The target is a HEPN domain-containing protein from Candidatus Bathyarchaeota archaeon.

Target sequence: MAVNDKISKALKSAINHLENSISTLKNKDENSFADAVWHVAAELEYALFLFSVTLQNEKDKSGWRINPKRKKYEVGQTLVTVQNLLNEAEKHMESKKLLDAYKKTYIARHHILKVQEDLAKKKREALKKKAGKAKK

Starting nanobody, numbered sequentially along the chain: QVQLVESGGGLVQAGGSLRLSCAASGSISSFYFMGWYRQAPGKQRELVATISRNGVTYYADSVKGRFTISRDNAKNTVYLQMNSLKPEDTAVYYCRHLVYTDYGDTVYWGQGTQVTVSS

Backbone model:
């Protein structure tokens, strides 16, 4: 299987897991949501690895930049943003615009990492609550 | 600033073995993909092998089965074990380190180490 076909499979799998994350968020199933988000992140990192193989003459040595500033984090909107980015990445793959697909995939993963960071923060806060109750 | 330092190159007879090392130095320790590229005289630089932070590997067809990439995350070091060397493997071998940040990617290259395989 060619590397580009493996990339497309990873992106499609990420999109499927992302749809599951949106559904489980709506149903307030926190464990299933965290699991779905984890799979999205894993598939996107694998896709980025494969992009690094096929973009051998990636020329921007200092990298390209995305706008780092986010005015507000909201999990639902973040997942919709990822969904749009991955749909765009798939279209770029069909058009053989690998660098454009790579950029969309990279930005999508950046957003998924923020979702994971938020989940980890909420878990830590929940544990502190349990520890505080046990003290007294 | 990350600096990459290759070692282990040299002259070897066909059928021999070499082990290349590339140690990363500087303040950045988070890297995603590490790899080896090579450039023979008059040719374009080409991927030899790459390894993800989770140990997923990829090899060029020309080296598959003969070369093994590995990494030591504690030492920020990547290795290339090269067995059954052929004259066609003669090249300058470059270490490459890809770091992904919140704002984009950054690529670091080593200075290169010469590998010469005599028949």
């Amino acid at each position: 299987m060619a590397v580009n076909d493996k990339i497309s499979k990873a992106l499609k799998s990420a999109i499927n897991h992302l749809e599951n994350s949106i559904s489980t968020l709506k149903n307030k199933d926190e464990n299933s949501f965290a699991d779905a988000v984890w799979h999205v992140a894993a598939e996107l990192e694998y896709a980025l690895f494969l992009f690094s193989v096929t973009l051998q003459n990636e020329k921007d040595k200092s990298g390209w930049r995305i706008n780092p500033k986010r005015k507000k984090y909201e999990v639902g909107q973040t997942l919709v943003t990822v969904q749009n980015l991955l749909n765009e990445a798939e279209k770029h793959m069909e058009s053989k615009k690998l660098l454009d697909a790579y950029k969309k995939t990279y930005i999508a993963r950046h957003h998924i990492l923020k979702v994971q960071e938020d989940l980890a923060k909420k878990k830590r806060e929940a544990l502190k609550k349990k520890a505080g109750k046990a003290k007294k | 600033q990350v600096q990459l330092v290759e070692s282990g190159g040299g002259l070897v007879q066909a059928g021999g073995s070499l082990r290349l090392s590339c140690a990363a130095s500087g303040s950045i320790s988070s890297f995603y993909f590490m790899g080896w590229y090579r450039q023979a005289p008059g040719k374009q630089r080409e991927l030899v092998a790459t390894i993800s932070r989770n140990g997923v590997t990829y090899y060029a067809d020309s080296v598959k089965g003969r070369f093994t990439i590995s990494r030591d995350n504690a030492k920020n070091t990547v290795y290339l074990q090269m067995n059954s060397l052929k004259p066609e493997d003669t090249a300058v071998y470059y270490c490459r380190h890809l770091v992904y940040t919140d704002y984009g990617d950054t690529v670091y290259w080593g200075q290169g180490t010469q590998v010469t395989v005599s028949s």

All structures and binding changes here came from computational prediction, not measurement.

The first mutant combined I51V, R96G and G104R. The nanobody's Ile51 grazed the target's Phe49, its Arg96 had no steady partner, and the backbone of its Gly104 hydrogen-bonded to the target's Tyr106. Once these replacements were made, the predicted interaction was badly undermined. No reliable bound arrangement emerged. Glycine allows backbone shapes that other residues resist, so arginine may have strained CDR3, though the other replacements could also have contributed.

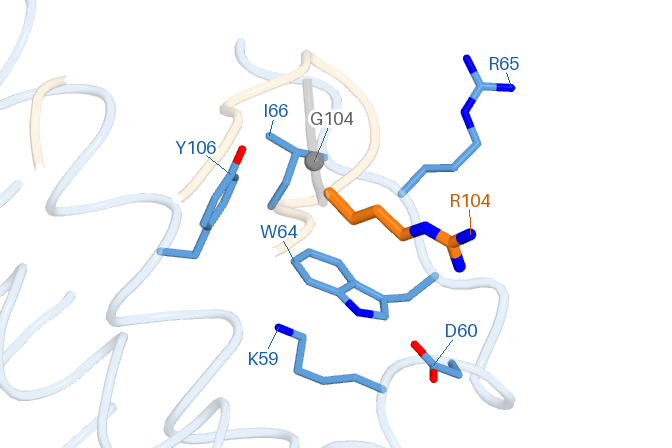
G104R near the target's Trp64, Ile66 and Tyr106, with the old side chain gray, the new one orange and target residues blue. These views use one predicted model apiece and draw its polar contacts as dashes; the discussion ignores those that don't recur across predictions.

Y32P, R53M and T101L came next, again on the starting design. The binder's Tyr32 lay against the target's Glu45 and Arg109, hydrogen-bonding to the latter. Its Arg53 formed a salt bridge with Glu45, and its Thr101 backbone bonded to the target's Tyr106. The modelled complex was likely far looser than with the running best, and its geometry was uncertain. Proline lacks tyrosine's hydroxyl and methionine has no charge, so this polar patch probably lost its partners.

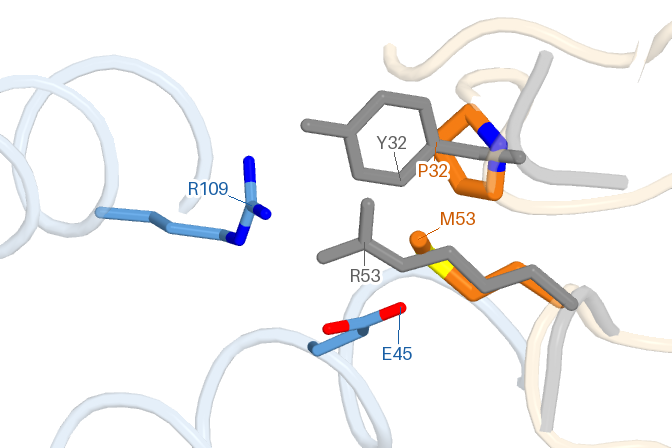
R53M and Y32P overlaid on the earlier pose, beside the target's Glu45 and Arg109.

F33G, T57V and Y100T followed. The binder's Phe33 rested on the target's Leu48, Phe49 and Ser52, Thr57 brushed Phe49, and Tyr100 pressed against Leu48 and Tyr106. The replacements sharply weakened predicted affinity. The nanobody found no convincing placement, plausibly because removing both rings left the target's Leu48 poorly covered.

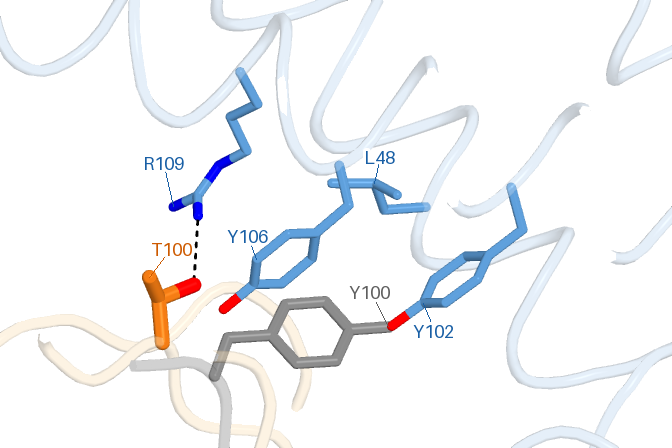
Y100T with the target's Leu48, Tyr102, Tyr106 and Arg109.

Within CDR3, L98A, Y103L and D105H were tried together. Leu98 skimmed the target's Ser52, Tyr103 paired backbone to backbone with the target's Ile66 and leaned on Pro68, and Asp105 hydrogen-bonded to the target's Tyr102. One would expect this mutant to bind much more weakly than the running best. Its contacts could not be read with confidence, but histidine may have been a poor substitute for a carboxylate accepting a hydrogen bond.

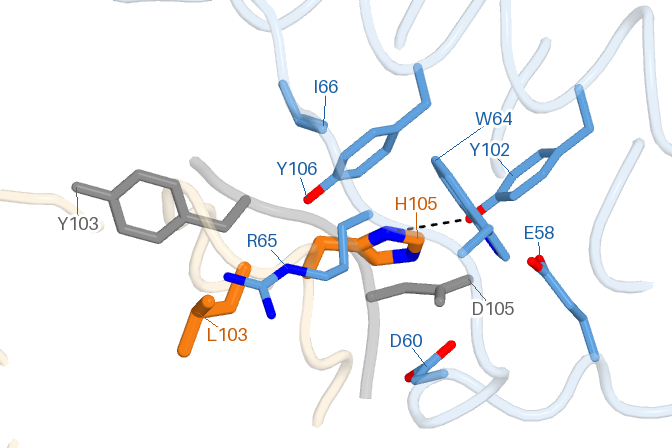
D105H and Y103L near the target's Trp64, Ile66 and Tyr102.

Another mutant carried Y100W, Y103F and G104E. The binder's Tyr100 sat against the target's Leu48 and Tyr106, while Tyr103 and Gly104 made backbone bonds to Ile66 and Tyr106, respectively. The set was a large predicted loss for binding, with no dependable pose. Y103F removed only a hydroxyl, so suspicion fell more on the bulky tryptophan and the charged side chain replacing glycine.

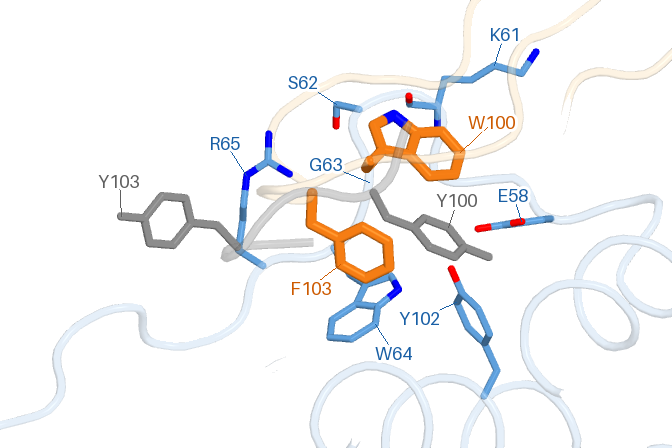
Y100W and Y103F overlaid on the earlier pose, with the target's Trp64, Arg65 and Tyr102.

Y58N was then paired with G104K. The binder's Tyr58 covered the target's Val3, Phe49 and Val53, and Gly104 made its backbone bond to the target's Tyr106. With both replacements in place, the modelled interaction was severely undermined. No trustworthy complex formed. Small, polar asparagine seemed ill suited to that greasy patch, and lysine again put a charge where glycine had been.

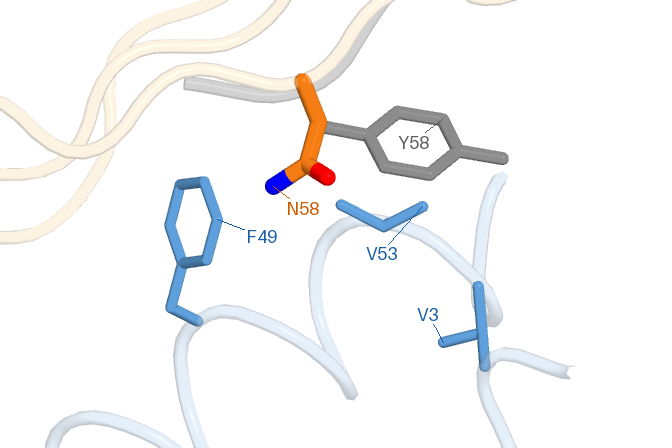
Y58N overlaid on the earlier pose, facing the target's Val3, Phe49 and Val53.

Y58M changed the same tyrosine on the same hydrophobic patch, alongside T106P at a binder threonine with no lasting target contact. The complex was predicted to be far looser than with the running best, and the nanobody's position was unresolved. Methionine is hydrophobic but may not replace a broad, flat ring. Alternatively, proline may have distorted the end of CDR3.

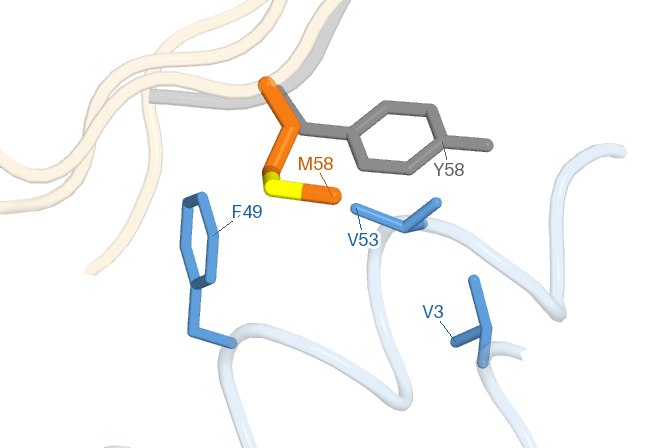
Y58M overlaid on the earlier pose, with the target's Val3, Phe49 and Val53.

The next combination was S52A, V56I and Y100F. The binder's Ser52 touched the target's Phe49, Val56 touched Tyr46 and Phe49, and Tyr100 touched Leu48 and Tyr106. These replacements improved predicted affinity, and all were carried forward in the new running best. Ala52 and Ile56 kept their predecessors' partners, while Phe100 kept its own and also reached the target's Arg109. Shedding hydroxyls and adding a carbon probably suited this oily surface, although no single replacement could take the credit.

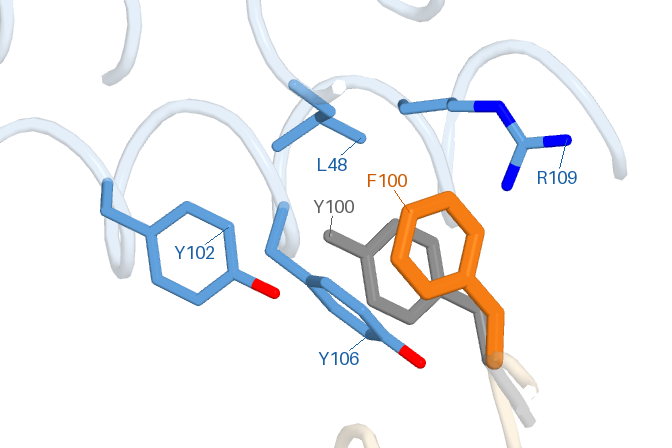
Y100F among the target's Leu48, Tyr102, Tyr106 and Arg109.

On that background came R53P, L98I and T101G. The binder's Arg53 paired with the target's Glu45, Leu98 now grazed the target's Lys59, and Thr101 bonded through its backbone to the target's Tyr106. This mutant would be expected to bind far more weakly than the running best. It had no credible docked structure. Proline cannot form the salt bridge and might also have bent CDR2.

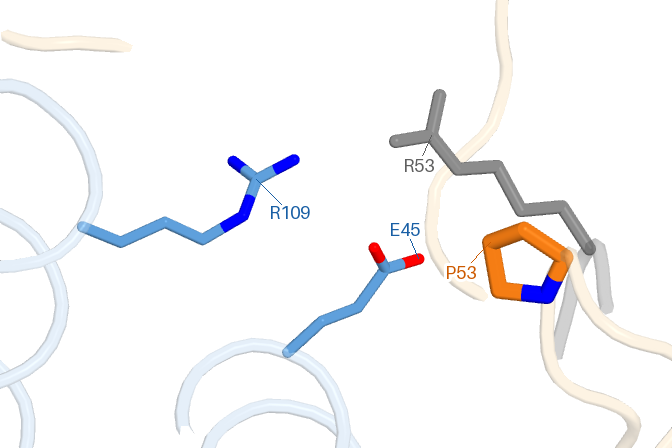
R53P overlaid on the earlier pose, near the target's Glu45 and Arg109.

I56T, D102Y and G104D were tested as a group. The binder's Ile56 nestled against the target's Tyr46 and Phe49, Asp102 lightly met Ile66 and His110, and Gly104 held its backbone bond to Tyr106. The group was a heavy loss for modelled binding and left the pose undetermined. Threonine brought a hydroxyl to an aromatic patch, while the other replacements may have crowded the tip of CDR3.

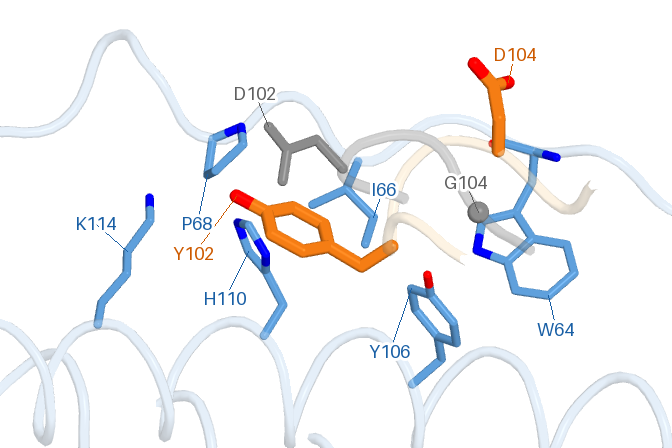
D102Y and G104D overlaid on the earlier pose, near the target's Ile66, Tyr106 and His110.

Y32W arrived with R96K. The binder's Tyr32 contacted the target's Glu45 and hydrogen-bonded to Arg109. Its Arg96 now formed a salt bridge with the target's Asp60, close to the like-charged Lys59. Once the pair was introduced, the predicted interaction was undermined. Trp32 still lay against Glu45 and Arg109 but made no hydrogen bond, and Lys96 merely brushed the target's Ser52. Both replacements preserved the broad chemical class yet gave up a specific polar contact, which likely explained the decline.

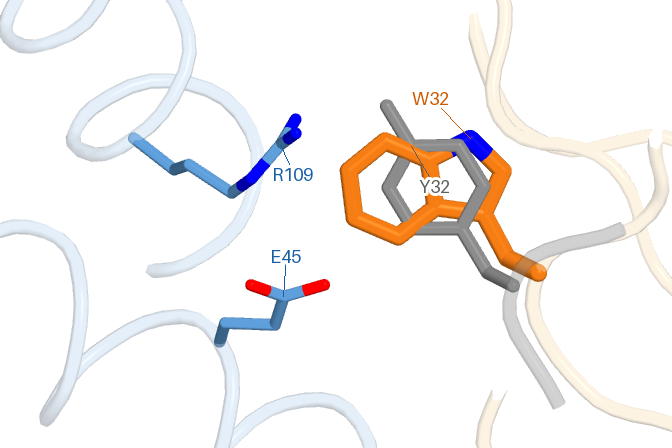
Y32W beside the target's Glu45 and Arg109.

N54S, F100W and G104D made up the following mutant. The binder's Asn54 had no regular partner, Phe100 contacted the target's Leu48, Tyr106 and Arg109, and the Gly104 backbone bonded to Tyr106. The computed complex was likely much looser than with the running best, with no clear binding geometry. Tryptophan at 100 and a charge at 104 had appeared together before with the same result, so their effects remained entangled.

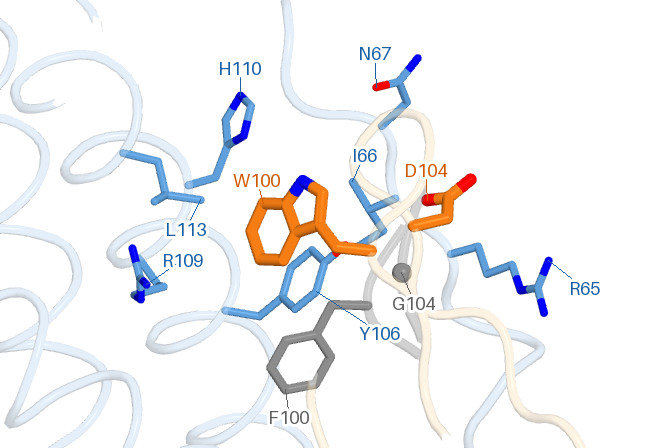
F100W and G104D near the target's Ile66, Tyr106, Arg109 and His110.

F31L was combined with L98I. The binder's Phe31 made no consistent target contact, and Leu98 just reached the target's Lys59. The pair improved predicted affinity, and both replacements joined the running best. Leu31 likewise had no steady partner, and Ile98 only skimmed the target's Ser52. These contacts did not explain the gain, though a subtle change in loop shape was possible.

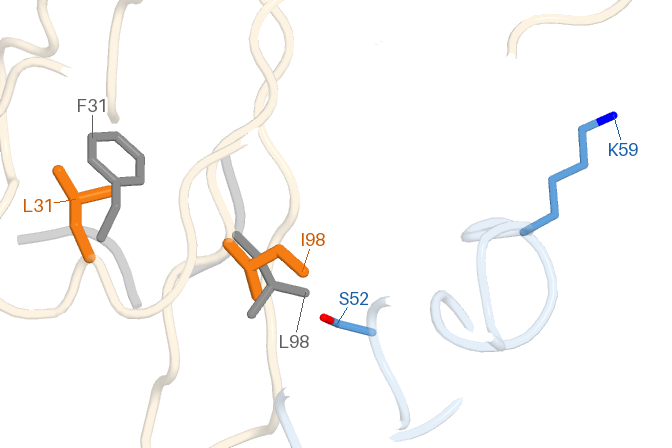
L98I and F31L, with the target's Ser52 and Lys59.

R53P and T101G were then applied to the updated design, where Arg53 still paired with the target's Glu45 and the Thr101 backbone with the target's Tyr106. One would expect much weaker binding than with the running best. The prediction settled on no firm pose. Since Ile98 was already in the running best, this result pointed to the proline, the glycine or both as the problem in the earlier mutant that shared them.

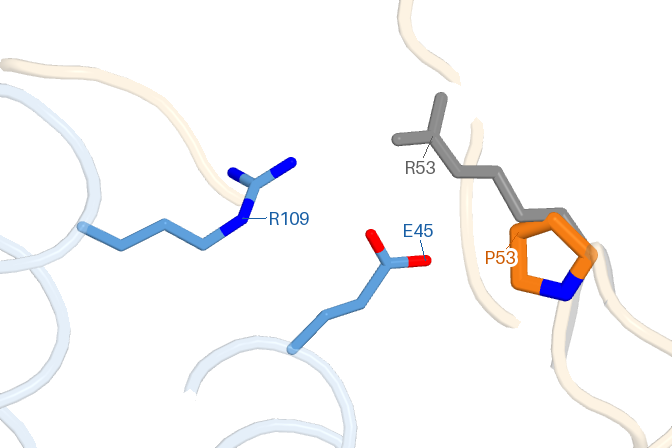
R53P overlaid on the earlier pose, with the target's Glu45 and Arg109.

Next were T50L and F100V. The binder's Thr50 abutted the target's Phe49, and Phe100 rested on Leu48 and Tyr106. Together they were a major predicted loss for binding, without a reliable structure to inspect. Both new residues were hydrophobic, so shape may have mattered: leucine could have crowded Phe49, and valine could have been too short to replace the ring.

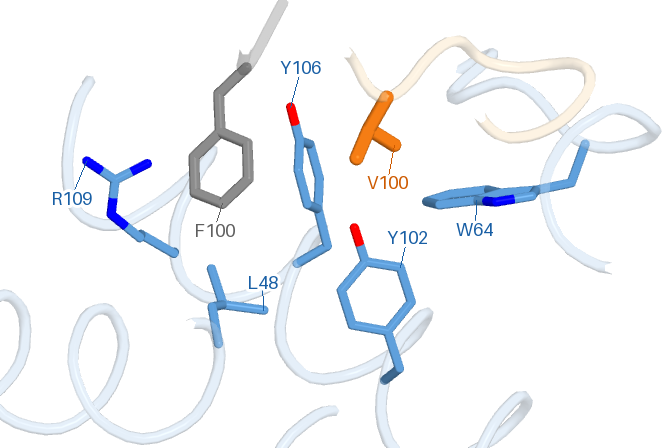
F100V overlaid on the earlier pose, near the target's Leu48, Tyr106 and Arg109.

Y32N and T101G changed the binder tyrosine that touched the target's Glu45 and Arg109, and the threonine whose backbone bonded to the target's Tyr106. With these replacements, the modelled interaction was weakened. Asn32 hydrogen-bonded to Glu45 but lost the ring's packing and the bond to Arg109. Gly101 kept its backbone bond, and the binder's Asp105 gained one to Tyr106. The missing ring therefore seemed the likelier cause, with the new bonds failing to compensate.

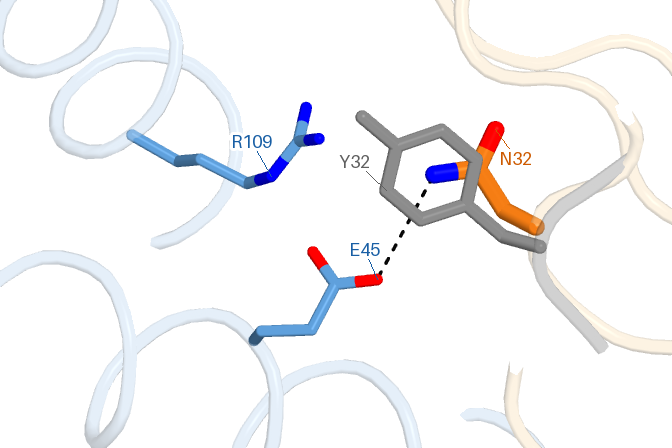
Y32N next to the target's Glu45 and Arg109.

F33S, F100V and T101S were also combined. The binder's Phe33 contacted the target's Leu48, Phe49 and Ser52, Phe100 contacted Leu48 and Tyr106, and the Thr101 backbone bonded to Tyr106. The predicted complex was likely far looser than with the running best, and could not be placed with any assurance. Serine can make the same backbone bond as threonine, so removing both rings around Leu48 was the more plausible explanation.

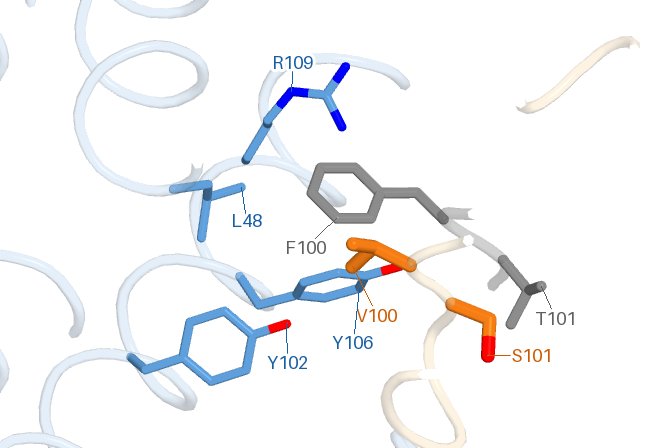
F100V and T101S overlaid on the earlier pose, with the target's Leu48, Tyr102 and Tyr106.

Another mutant brought together R53P, N54S and T101G. The binder's Arg53 bridged to the target's Glu45 while sitting near the like-charged Arg109, Asn54 had no stable partner, and the Thr101 backbone bonded to Tyr106. The replacements greatly weakened predicted affinity. Neither Pro53 nor Ser54 held a steady target contact, whereas Gly101 again kept its bond. This suggested that the salt bridge, or the loop shape that proline disturbed, was worth more than relief from repulsion by Arg109.

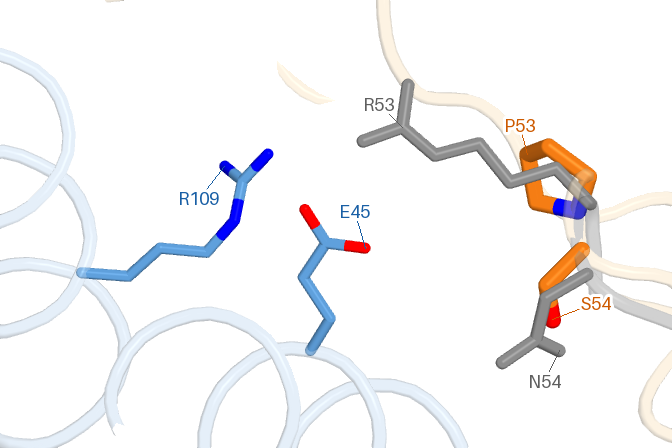
R53P and N54S near the target's Glu45 and Arg109.

The best design overall carried F31L, S52A, V56I, L98I and Y100F. It was predicted to bind far better than the starting nanobody, although its modelled interface was only moderately confident.

Final sequence: QVQLVESGGGLVQAGGSLRLSCAASGSISSLYFMGWYRQAPGKQRELVATIARNGITYYADSVKGRFTISRDNAKNTVYLQMNSLKPEDTAVYYCRHIVFTDYGDTVYWGQGTQVTVSS

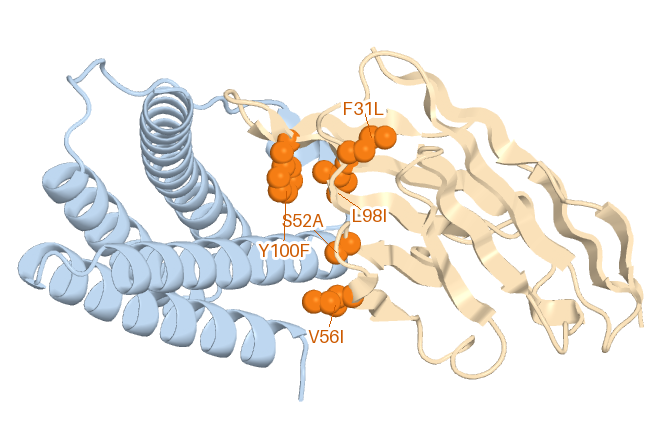
The final complex, with the target pale blue, the binder pale orange and side chains that differ from the start as orange spheres.

For this target, the predictions favored close hydrophobic coverage of the helix bearing Tyr46, Leu48, Phe49 and Val53. The binder supplied it with rings at Phe33, Tyr58 and Phe100, supported by compact Thr50 and Ala52 and aliphatic Leu47 and Ile56. Alongside, they favored tyrosine at binder position 32, to pack and hydrogen-bond against the target's Arg109, and arginine at 53, to pair with its Glu45. In CDR3, they favored preserving the backbone bonds from Thr101 and Gly104 to the target's Tyr106 and from Tyr103 to its Ile66, along with the bond from Asp105 to its Tyr102.

The predictions disfavored mutants that gave up those rings, enlarged positions 32 or 100 to tryptophan, removed the arginine at 53 or put a charged side chain at 104. Every mutant carried several replacements, so these preferences remain inferences. The predicted gains came from modest, hydrophobic replacements that left the main polar contacts intact.